# Mutational variants of a nanobody against a Thermotogae adenylyltransferase

The most distinctive residue of this site is a tryptophan, set in a loop of the target among arginines and tyrosines. The target is the probable nicotinate-nucleotide adenylyltransferase from Thermotogae, an enzyme family that works in NAD biosynthesis. The binder is a nanobody. Nothing here has been measured in a laboratory: the structures are computed, and each effect is called from the score that a structure prediction model gives the interface.

Target sequence: MSSNTDCRYGIFGGTFDPVHNGHLIVATTALEALGLDKLYVVPAYVQPLKAGRSVAEFRIRLEWLQRSFCGNERIEVSAVESQFDSYSYTLLTVEHYSRLHDSKPFLLIGADSLKSFDRWYRYRQLLNSANLAVYPRNGIDISCELQRLGISSGFSVLSEVPVVEISSSVIRKRCSAGLSLNGFVPCVISDEVYQHYKK

Starting nanobody: QVQLVESGGGLVQAGGSLRLSCAASRSISSIHVMGWYRQAPGKQRELVADIFITGRTDYADSVKGRFTIARDNAKNTAYLQMNSLKPEDTAVYYCNAHKPAEQEGGLWGQGTQVTVSS

Structure prediction before any mutation:
């Protein structure tokens, strides 16, 4: 899609380890609710942890996203965070696309991310650089979290986006337990996702 | 999990100096950005200074030329040298650390009070 300065666009970041149907539903419905011309799906550039949880390689996560979103011309999977000199902070991604479009993005975040938003790199600068678009998650009082963070303007609550209770950790656990991924991940990546996370 | 503990705060006369320390419980060689923020009563927490693993530093305009941030990987410690202190520098100072690829992974210390009397 064009990088036109008139573009109404969003950024949907995450680890996507792996991507799942909840991500697809959120991306599709948020694009519609916000009237976006373009939505960037941006996997984090994360290296595997030596002492903790292993994360699938960036190139694998990127490829799964590309295959999962290939049917929508307004959704672009972006590798931009691999270009930031060892940093994968949302502020850098927002600044990159703000320069490209000469306008602020909508930044899609799940309601659960609000609980830790004040731990994001330079989160107050991020709030000034993007329009927050918060999609619901079960068990999260969005109004309460926004008040706690002192956020009174510059946000949208995406009530039209369904609450989807699928998580990447549930997917990984199903794989290790030999359980079906039908309905959880796109069929196009299902076998590869299963083979990657099985024990 | 990296734990951060600040020290070096206290009461000082205007024009004086303090050096804040932030001790990490583990090696800081994997921490790509360490920084200091401050919060005065009734105000929002604001960035004071960042230091990146590359040695790059960023400072708030209000402290440029007066404050210096440094990191010492051998001691697992970040420092904030504060010179020419002013009453408006009075705040709780918080150490902060970020790994390179996790926007939700920032860690905060408990804070240390700095009070600058006129």
């Amino acid at each position: 899609m064009s990088s036109n300065t008139d573009c109404r666009y969003g950024i949907f970041g995450g680890t996507f380890d792996p991507v799942h149907n909840g991500h697809l539903i959120v991306a599709t419905t948020a694009l519609e609710a916000l009237g976006l011309d373009k939505l960037y799906v941006v996997p984090a550039y994360v290296q595997p942890l030596k002492a903790g949880r292993s994360v699938a390689e960036f190139r694998i996560r990127l490829e799964w996203l590309q295959r999962s979103f290939c049917g929508n011309e307004r959704i672009e999977v972006s590798a931009v965070e691999s270009q930031f000199d060892s940093y994968s902070y949302t502020l850098l991604t927002v600044e990159h696309y703000s320069r490209l479009h000469d306008s602020k993005p909508f930044l899609l975040i799940g309601a659960d991310s609000l609980k830790s938003f004040d731990r994001w790199y330079r989160y107050r600068q991020l709030l000034n650089s993007a329009n927050l678009a918060v999609y619901p998650r079960n068990g999260i009082d969005i109004s309460c979290e926004l008040q706690r963070l002192g956020i009174s303007s510059g946000f949208s609550v995406l009530s039209e986006v369904p609450v989807v209770e699928i998580s990447s950790s549930v997917i990984r656990k199903r794989c290790s337990a030999g359980l079906s991924l039908n309905g959880f991940v796109p069929c196009v990546i299902s076998d590869e996702v299963y083979q990657h996370y099985k024990k | 999990q990296v734990q951060l503990v600040e020290s070096g705060g206290g009461l000082v006369q205007a024009g004086g100096s303090l050096r804040l320390s932030c001790a990490a419980s583990r090696s800081i060689s994997s921490i790509h950005v360490m920084g200091w923020y401050r919060q005065a009563p009734g105000k929002q927490r604001e960035l004071v200074a960042d230091i990146f693993i590359t040695g790059r530093t960023d400072y708030a305009d209000s402290v440029k030329g007066r404050f210096t941030i440094a990191r010492d990987n051998a001691k697992n410690t970040a420092y904030l040298q504060m010179n020419s202190l002013k009453p408006e520098d009075t705040a709780v100072y918080y150490c902060n650390a970020h790994k390179p690829a996790e926007q939700e992974g920032g860690l905060w210390g408990q804070g240390t009070q700095v009070t600058v009397s006129s």

Residues are numbered sequentially along each chain, not by an antibody scheme. The tryptophan is Trp120 of the target; Arg119, Tyr121 and Arg122 adjoin it, and the strand of loop from Ser86 to Tyr89 lies close by. In the starting model, the binder's His98 (CDR3) packs against Tyr89, Trp120 and Tyr121. Val33 (CDR1) rests on Tyr89 and Tyr121, while His32 (CDR1) and Phe52 (CDR2) cover Tyr87. Asp50 and Asp58 (CDR2) form salt bridges with Arg122. "The parent" below always means the best design so far.

1. The first variant carries one CDR3 mutation, Glu102 to Asp. It is predicted to be neutral, and the parent stays. Glu102 makes only slight contact with the target's Ser88. Asp102 packs on Tyr89 and Trp120 and hydrogen-bonds to Thr90 and to the backbone of Thr90 and Tyr121. The shorter acid finds more partners, yet the score does not reward them, and the contacts do not say why.

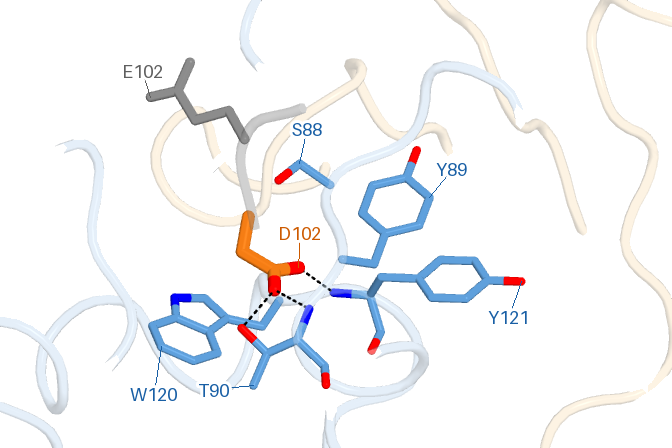
Close-up of Glu102 to Asp, with the old side chain in gray, the new one in orange and the target's Ser88, Tyr89, Thr90, Trp120 and Tyr121 in blue. Dashes in these pictures mark polar contacts in a single prediction; the discussion ignores those that don't recur across predictions.

2. The next variant carries Glu104 to Trp, also in CDR3. It is predicted to bind far worse, so the parent is kept. Glu104 has no steady partner on the target, and with Trp104 the model no longer places the nanobody with any confidence. No lost contact explains this; the large aromatic side chain may simply be hard to accommodate in this loop.

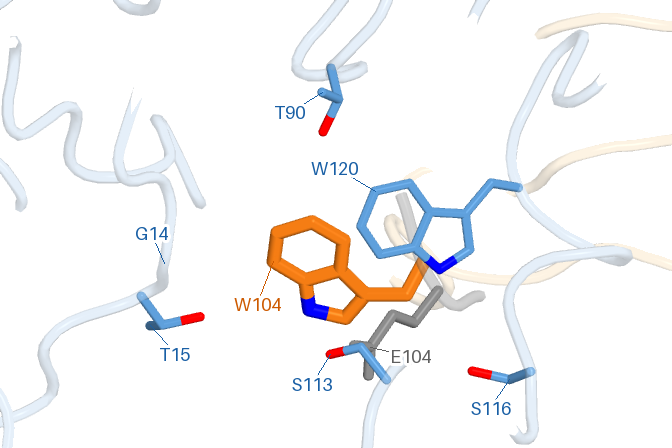
Close-up of Glu104 to Trp, with Gly14, Thr15, Thr90, Ser113, Ser116 and Trp120 of the target.

3. Three mutations come together here: Val33 to Thr, Phe52 to Leu and His98 to Leu. The variant is inferior by a wide margin in the score, and the parent is unchanged. In the parent, these residues cover Tyr87, Tyr89, Trp120 and Tyr121; in the variant, no reliable placement remains. Two aromatic side chains are lost opposite an aromatic surface, which may contribute, but the three effects cannot be separated.

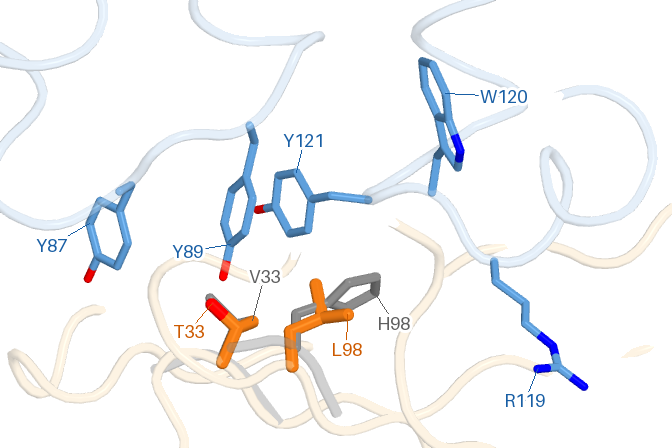
Close-up of His98 to Leu and Val33 to Thr, laid onto the parent's pose, with the target's Tyr87, Tyr89, Arg119, Trp120 and Tyr121.

4. This variant replaces Gly105 of CDR3 with Pro. The mutation is predicted to be strongly deleterious, and the parent stands. Gly105 has no steady contact with the target, so no interaction is visibly given up, but the modelled complex becomes unreliable. Proline is much more rigid than glycine, and the loop as it stands may not tolerate that.

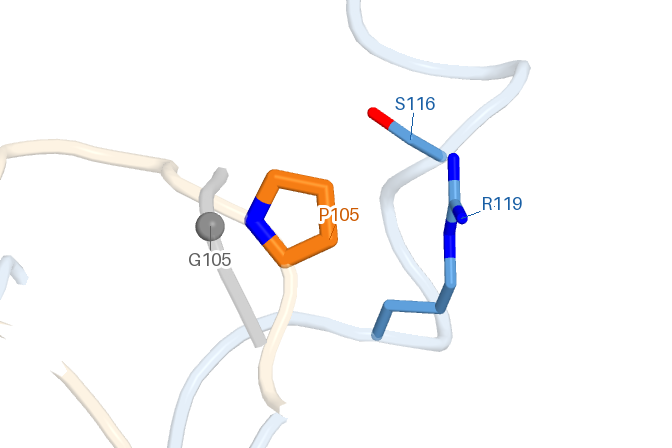
Close-up of Gly105 to Pro, with Ser116 and Arg119 of the target.

5. The mutation is Glu104 to Leu, at the position that received Trp in the second variant. It is predicted to weaken binding severely, and the parent remains. Again a side chain without a steady partner is replaced, and again the placement becomes untrustworthy. Leucine is smaller than tryptophan, so aromatic bulk alone cannot be the problem; exchanging a charged side chain for a nonpolar one may be unfavorable in this background.

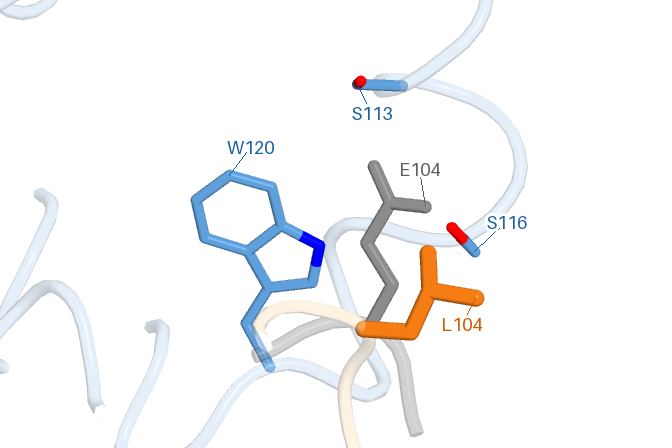
Close-up of Glu104 to Leu, with Ser113, Ser116 and Trp120 of the target.

6. The variant combines His32 to Asn in CDR1 with Asp50 to Tyr and Asp58 to Glu in CDR2. It is predicted to bind much more weakly, and the parent is retained. His32 packs on Tyr87, while both aspartates pair with Arg122; the variant gives no dependable pose. Tyr50 lacks the negative charge that suits an arginine, a likely part of the loss, though Glu58 keeps its charge and no single mutation can be blamed.

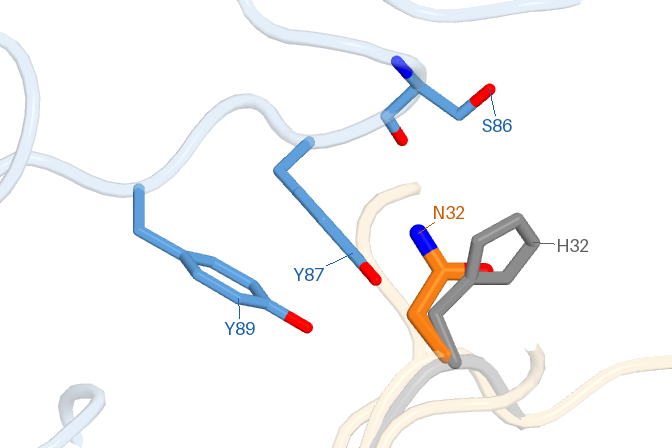
Close-up of His32 to Asn, laid onto the parent's pose, with the target's Ser86, Tyr87 and Tyr89.

7. Here Val33 becomes Met, His98 becomes Arg and Gln103 becomes Phe. By the score the variant is far inferior, and the parent holds. Val33 and His98 both sit on the tyrosines beside Trp120, whereas Gln103 has no steady contact; afterwards, the model commits to no arrangement. Arg98 would bring positive charge towards a site already rich in arginine, which may be unfavorable, but the mutations are not isolated.

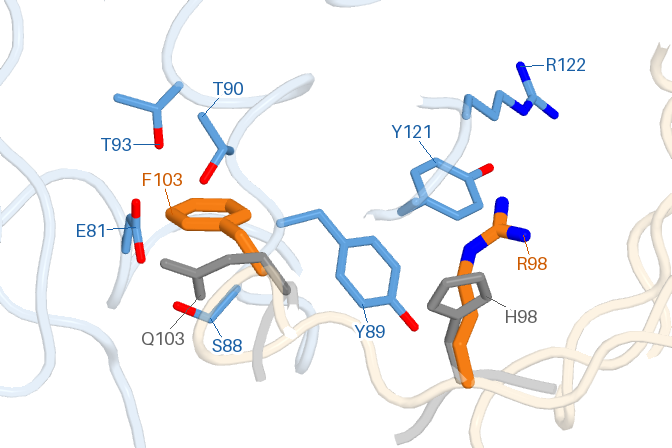
Close-up of His98 to Arg and Gln103 to Phe, laid onto the parent's pose, with the target's Glu81, Ser88, Tyr89, Thr90, Thr93, Tyr121 and Arg122.

8. Thr54 to Asn in CDR2 is joined by Pro100 to Leu and Ala101 to Gly in CDR3. The variant is predicted to bind worse, and the parent is not replaced. Pro100 shares a backbone hydrogen bond with Ser88, while Thr54 and Ala101 touch the target only lightly. None of these contacts can be traced in the variant, whose pose is uncertain. Glycine adds flexibility at 101, which may contribute.

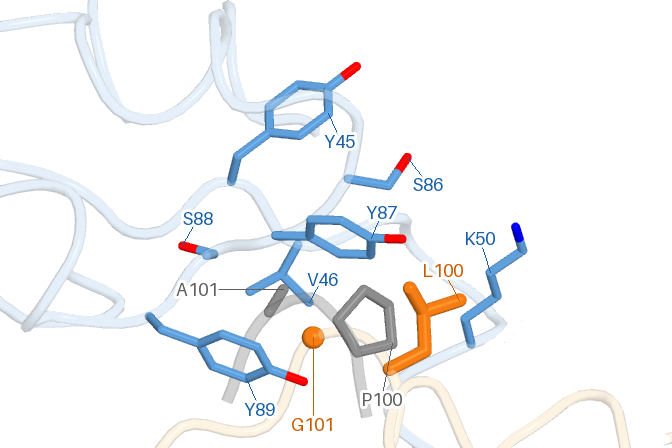
Close-up of Pro100 to Leu and Ala101 to Gly, with the target's Tyr45, Val46, Lys50, Ser86, Tyr87, Ser88 and Tyr89.

9. Val33 to Gln, Pro100 to Ala and Glu104 to Gly are tried together. The combination is predicted to be neutral, so the parent carries on. Gln33 keeps Tyr121 but not Tyr89, and Ala100 loses the backbone hydrogen bond with Ser88. In return, the side chain of His98 hydrogen-bonds to the backbone of Arg119 and Tyr121, and Ala101 packs on Ser88. These gains may offset the losses.

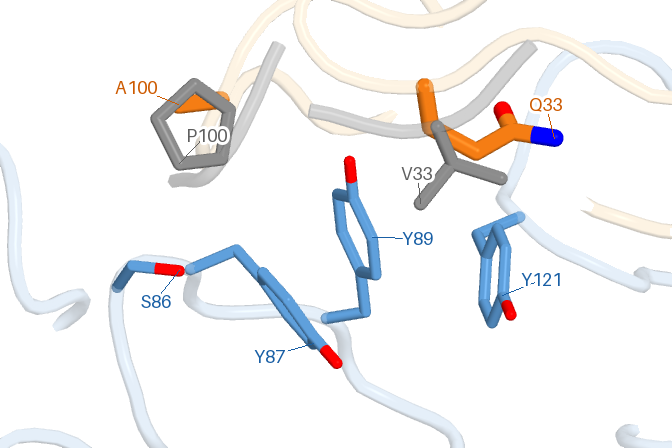
Close-up of Pro100 to Ala and Val33 to Gln, with Ser86, Tyr87, Tyr89 and Tyr121 of the target.

10. Three neighboring CDR3 mutations follow: Lys99 to Pro, Glu102 to Asp and Gln103 to Glu. The variant is predicted to bind better and becomes the new parent. Pro99 keeps the backbone hydrogen bond to Tyr89, Asp102 makes the same contacts as in the first variant, and Glu103 hydrogen-bonds to Thr15. Trp108 loses its hydrogen bond to the backbone of Asp118. Asp102 was neutral alone, so the gain probably needs the other changes; removing a positive charge and adding a negative one may suit this arginine-rich site.

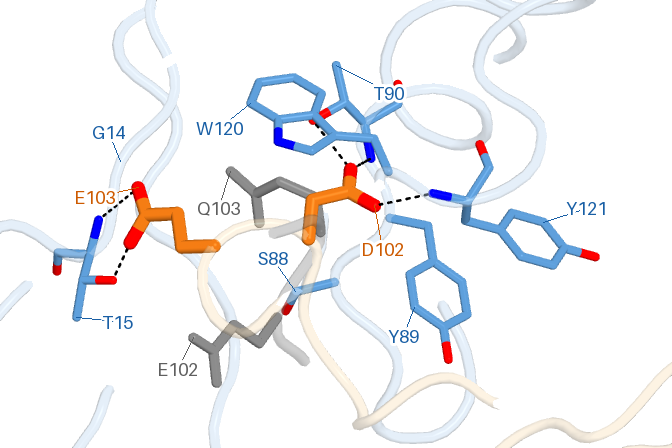
Close-up of Glu102 to Asp and Gln103 to Glu, with the target's Gly14, Thr15, Ser88, Tyr89, Thr90, Trp120 and Tyr121.

11. From this parent, the variant changes Asp50 to Gly, Pro99 to Ile and Asp102 to His. It is predicted to bind far more weakly, and the parent is kept. At stake are the salt bridge of Asp50 with Arg122, the backbone hydrogen bond of Pro99 to Tyr89 and the hydrogen bonds of Asp102 around Thr90. No confident pose shows what replaces them. The loss of two acidic side chains is a plausible cause, though not an isolated one.

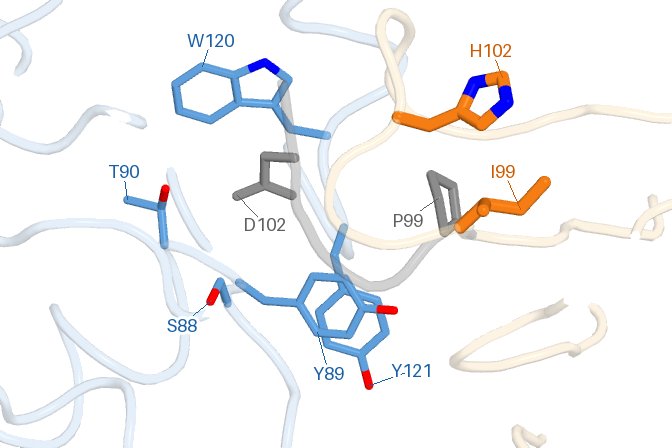
Close-up of Asp102 to His and Pro99 to Ile, laid onto the parent's pose, with the target's Ser88, Tyr89, Thr90, Trp120 and Tyr121.

12. His32 to Ile is combined with Glu104 to Ile and Gly105 to Pro. The variant is superior by the score and becomes the parent. Ile32 still packs on Tyr87. Glu104 and Gly105 only graze Arg119, whereas Ile104 packs on Pro48 and Pro105 on Ser116 and Arg119. His98 gains a backbone hydrogen bond to Tyr89, and Trp108 regains the one to the backbone of Asp118. Nonpolar contact with Pro48 may help. Since Pro105 alone was strongly deleterious in the starting design, its effect evidently depends on its surroundings.

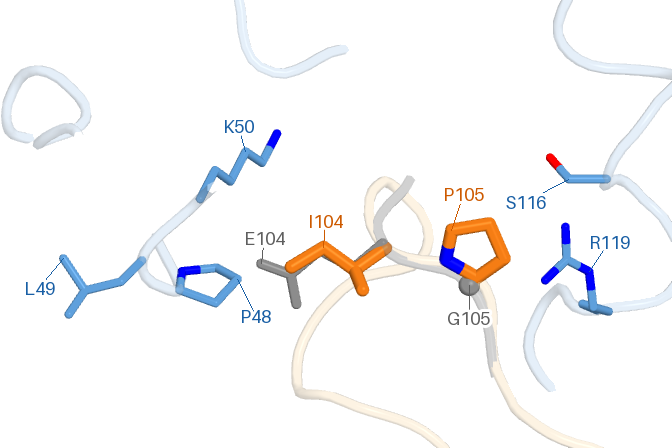
Close-up of Glu104 to Ile and Gly105 to Pro, with Pro48, Leu49, Lys50, Ser116 and Arg119 of the target.

13. This variant carries His98 to Arg, Ala101 to Ser and Glu103 to Phe. It is predicted to be greatly inferior, and the parent stays. The pose shifts: Arg98 has no steady contact where His98 packed on three aromatic residues, and Ser101 makes only light ones. Phe103 does pack on Gly13, Gly14 and Trp120, but Val33 loses Tyr121, Gln44 loses Arg124 and Asp50 loses its salt bridge with Arg122. Positive charge at 98 again appears ill matched to the nearby arginines, although the mutations act together.

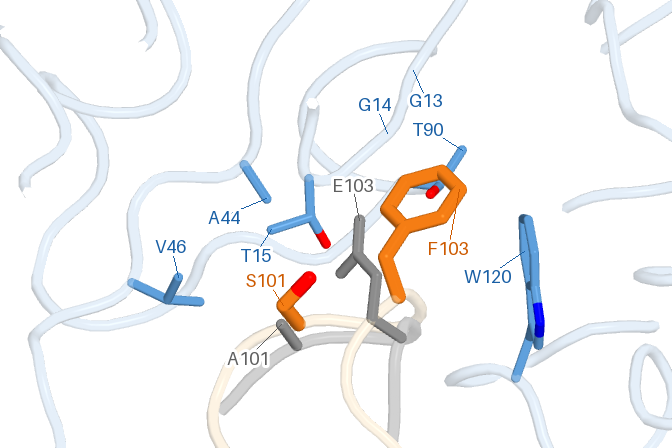
Close-up of Glu103 to Phe and Ala101 to Ser, with the target's Gly13, Gly14, Thr15, Ala44, Val46, Thr90 and Trp120.

14. Val33 to Phe, Ile104 to Glu and Pro105 to Asp are introduced together. Binding is predicted to be much worse, and the parent is unchanged. Ile104 and Pro105 supply the packing on Pro48, Ser116 and Arg119, and the variant leaves no reliable pose in which to look for substitutes. A charged Glu104 is a poorer match for Pro48 than isoleucine, which may be one factor among the three.

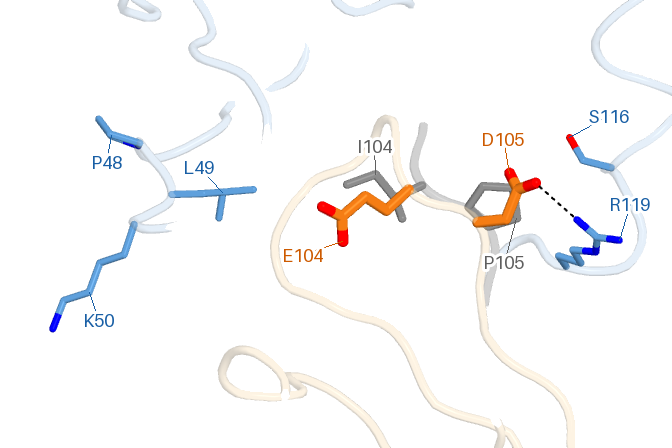
Close-up of Ile104 to Glu and Pro105 to Asp, with Pro48, Leu49, Lys50, Ser116 and Arg119 of the target.

15. A single mutation, Ala101 to Thr, is made in CDR3. It is predicted to be beneficial, and the variant becomes the parent. Ala101 packs on Ser88; Thr101 packs on Val46 instead. Threonine is larger and carries a methyl group, which plausibly suits the nonpolar valine. Because nothing else is mutated, the gain belongs to this change.

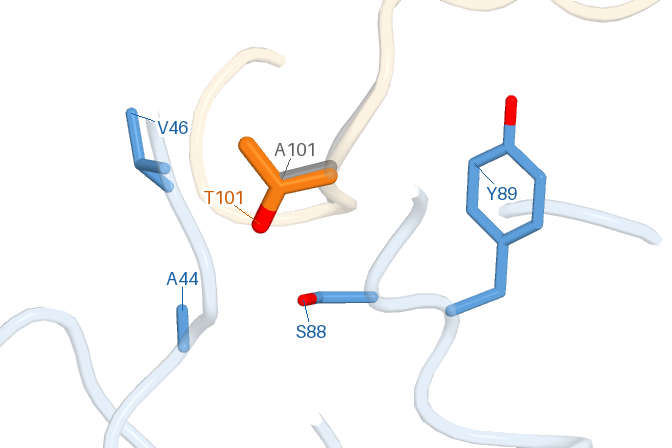
Close-up of Ala101 to Thr, with the target's Ala44, Val46, Ser88 and Tyr89.

16. Ser29 of CDR1 is mutated to Phe. The effect is predicted to be neutral, and the parent is retained. Neither side chain has a steady contact with the target, which fits the flat result. Pro100 no longer packs on Tyr87, but this costs little by the score.

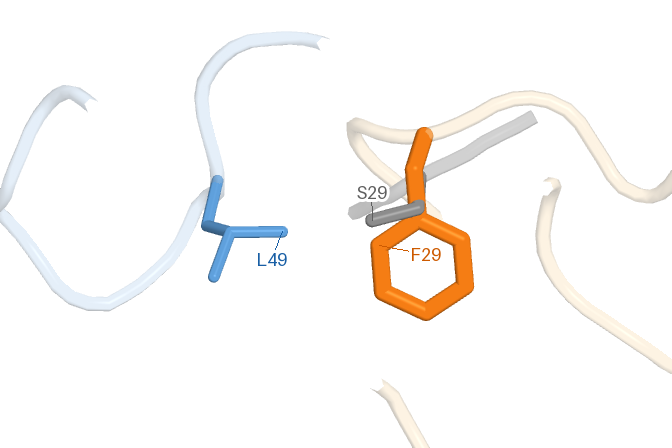
Close-up of Ser29 to Phe, with Leu49 of the target.

17. Ser29 to Lys is combined with Asp102 to Trp and Gly106 to Leu. The variant is predicted to bind far worse, so the parent is not displaced. Asp102 hydrogen-bonds around Thr90, and Gly106 holds Arg119 through its backbone; no trustworthy pose survives the changes. Tryptophan cannot replace the acid's charge, a possible contribution that the combination leaves unproven.

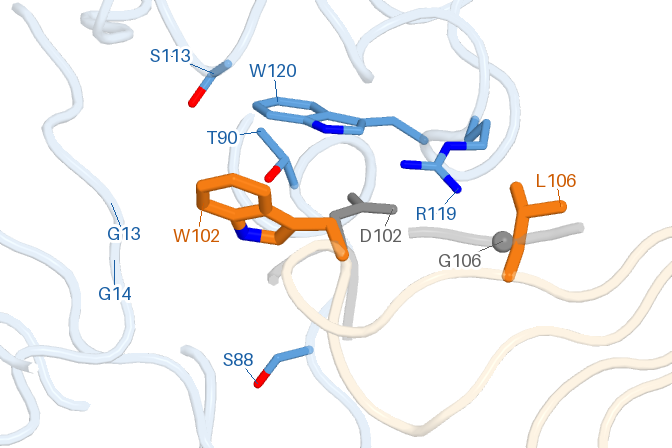
Close-up of Asp102 to Trp and Gly106 to Leu, with the target's Gly13, Gly14, Ser88, Thr90, Ser113, Arg119 and Trp120.

18. The variant carries Val33 to Tyr alone. The mutation is predicted to weaken binding greatly, and the parent stands. Tyr33 still packs on Tyr121 but no longer on Tyr89, and Trp108 loses its hydrogen bond to the backbone of Asp118. The larger side chain probably fits poorly where valine lies against both tyrosines.

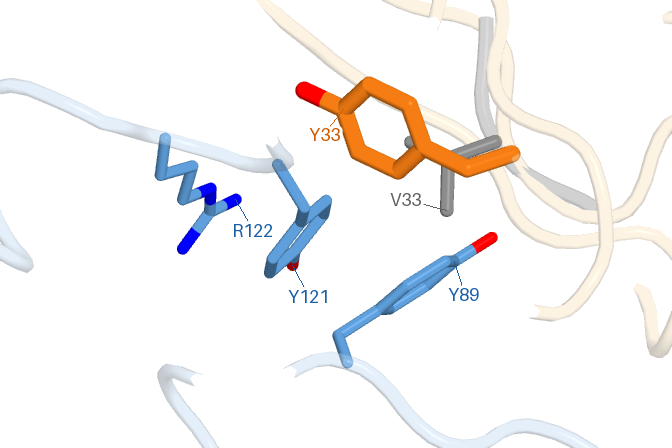
Close-up of Val33 to Tyr, with Tyr89, Tyr121 and Arg122 of the target.

The best design overall is the variant with Thr101, from the fifteenth paragraph. It differs from the start at seven positions (Ile32, Pro99, Thr101, Asp102, Glu103, Ile104 and Pro105) and is predicted to bind far better, with a confidently modelled interface.

Final nanobody: QVQLVESGGGLVQAGGSLRLSCAASRSISSIIVMGWYRQAPGKQRELVADIFITGRTDYADSVKGRFTIARDNAKNTAYLQMNSLKPEDTAVYYCNAHPPTDEIPGLWGQGTQVTVSS

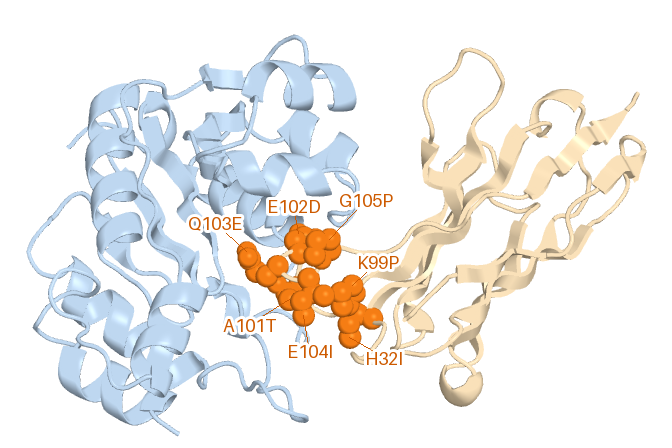
The whole final complex, with the target in pale blue, the binder in pale orange and the side chains that differ from the start as orange spheres.

What this target wants, as far as the predictions show, is a compact, partly aromatic surface against Tyr87, Tyr89, Trp120 and Tyr121, with acids placed to meet Arg122. At position 33 they favor valine: tyrosine alone is strongly deleterious, while glutamine is tolerated in one combination. Phe52 and His98 supply aromatic packing. Every variant that changes either one fares far worse, including two with Arg98, but always alongside other mutations. Asp50 and Asp58 should probably stay acidic, with the same reservation.

In CDR3, threonine at 101 has the clearest support, as a single change that reaches Val46. Asp102 bonds well around Thr90 but earns nothing alone; its value appears together with Pro99 and Glu103. Ile104 and Pro105 are favored as a pair, alongside Ile32, in the improved loop, whereas Leu104 or Pro105 alone is strongly deleterious in the starting one. Gly106 is best left alone, since its backbone holds Arg119 and its only replacement falls in a failed combination. The predictions advise against added positive charge near the arginines, bulk at position 33, and judging a CDR3 mutation apart from its neighbors.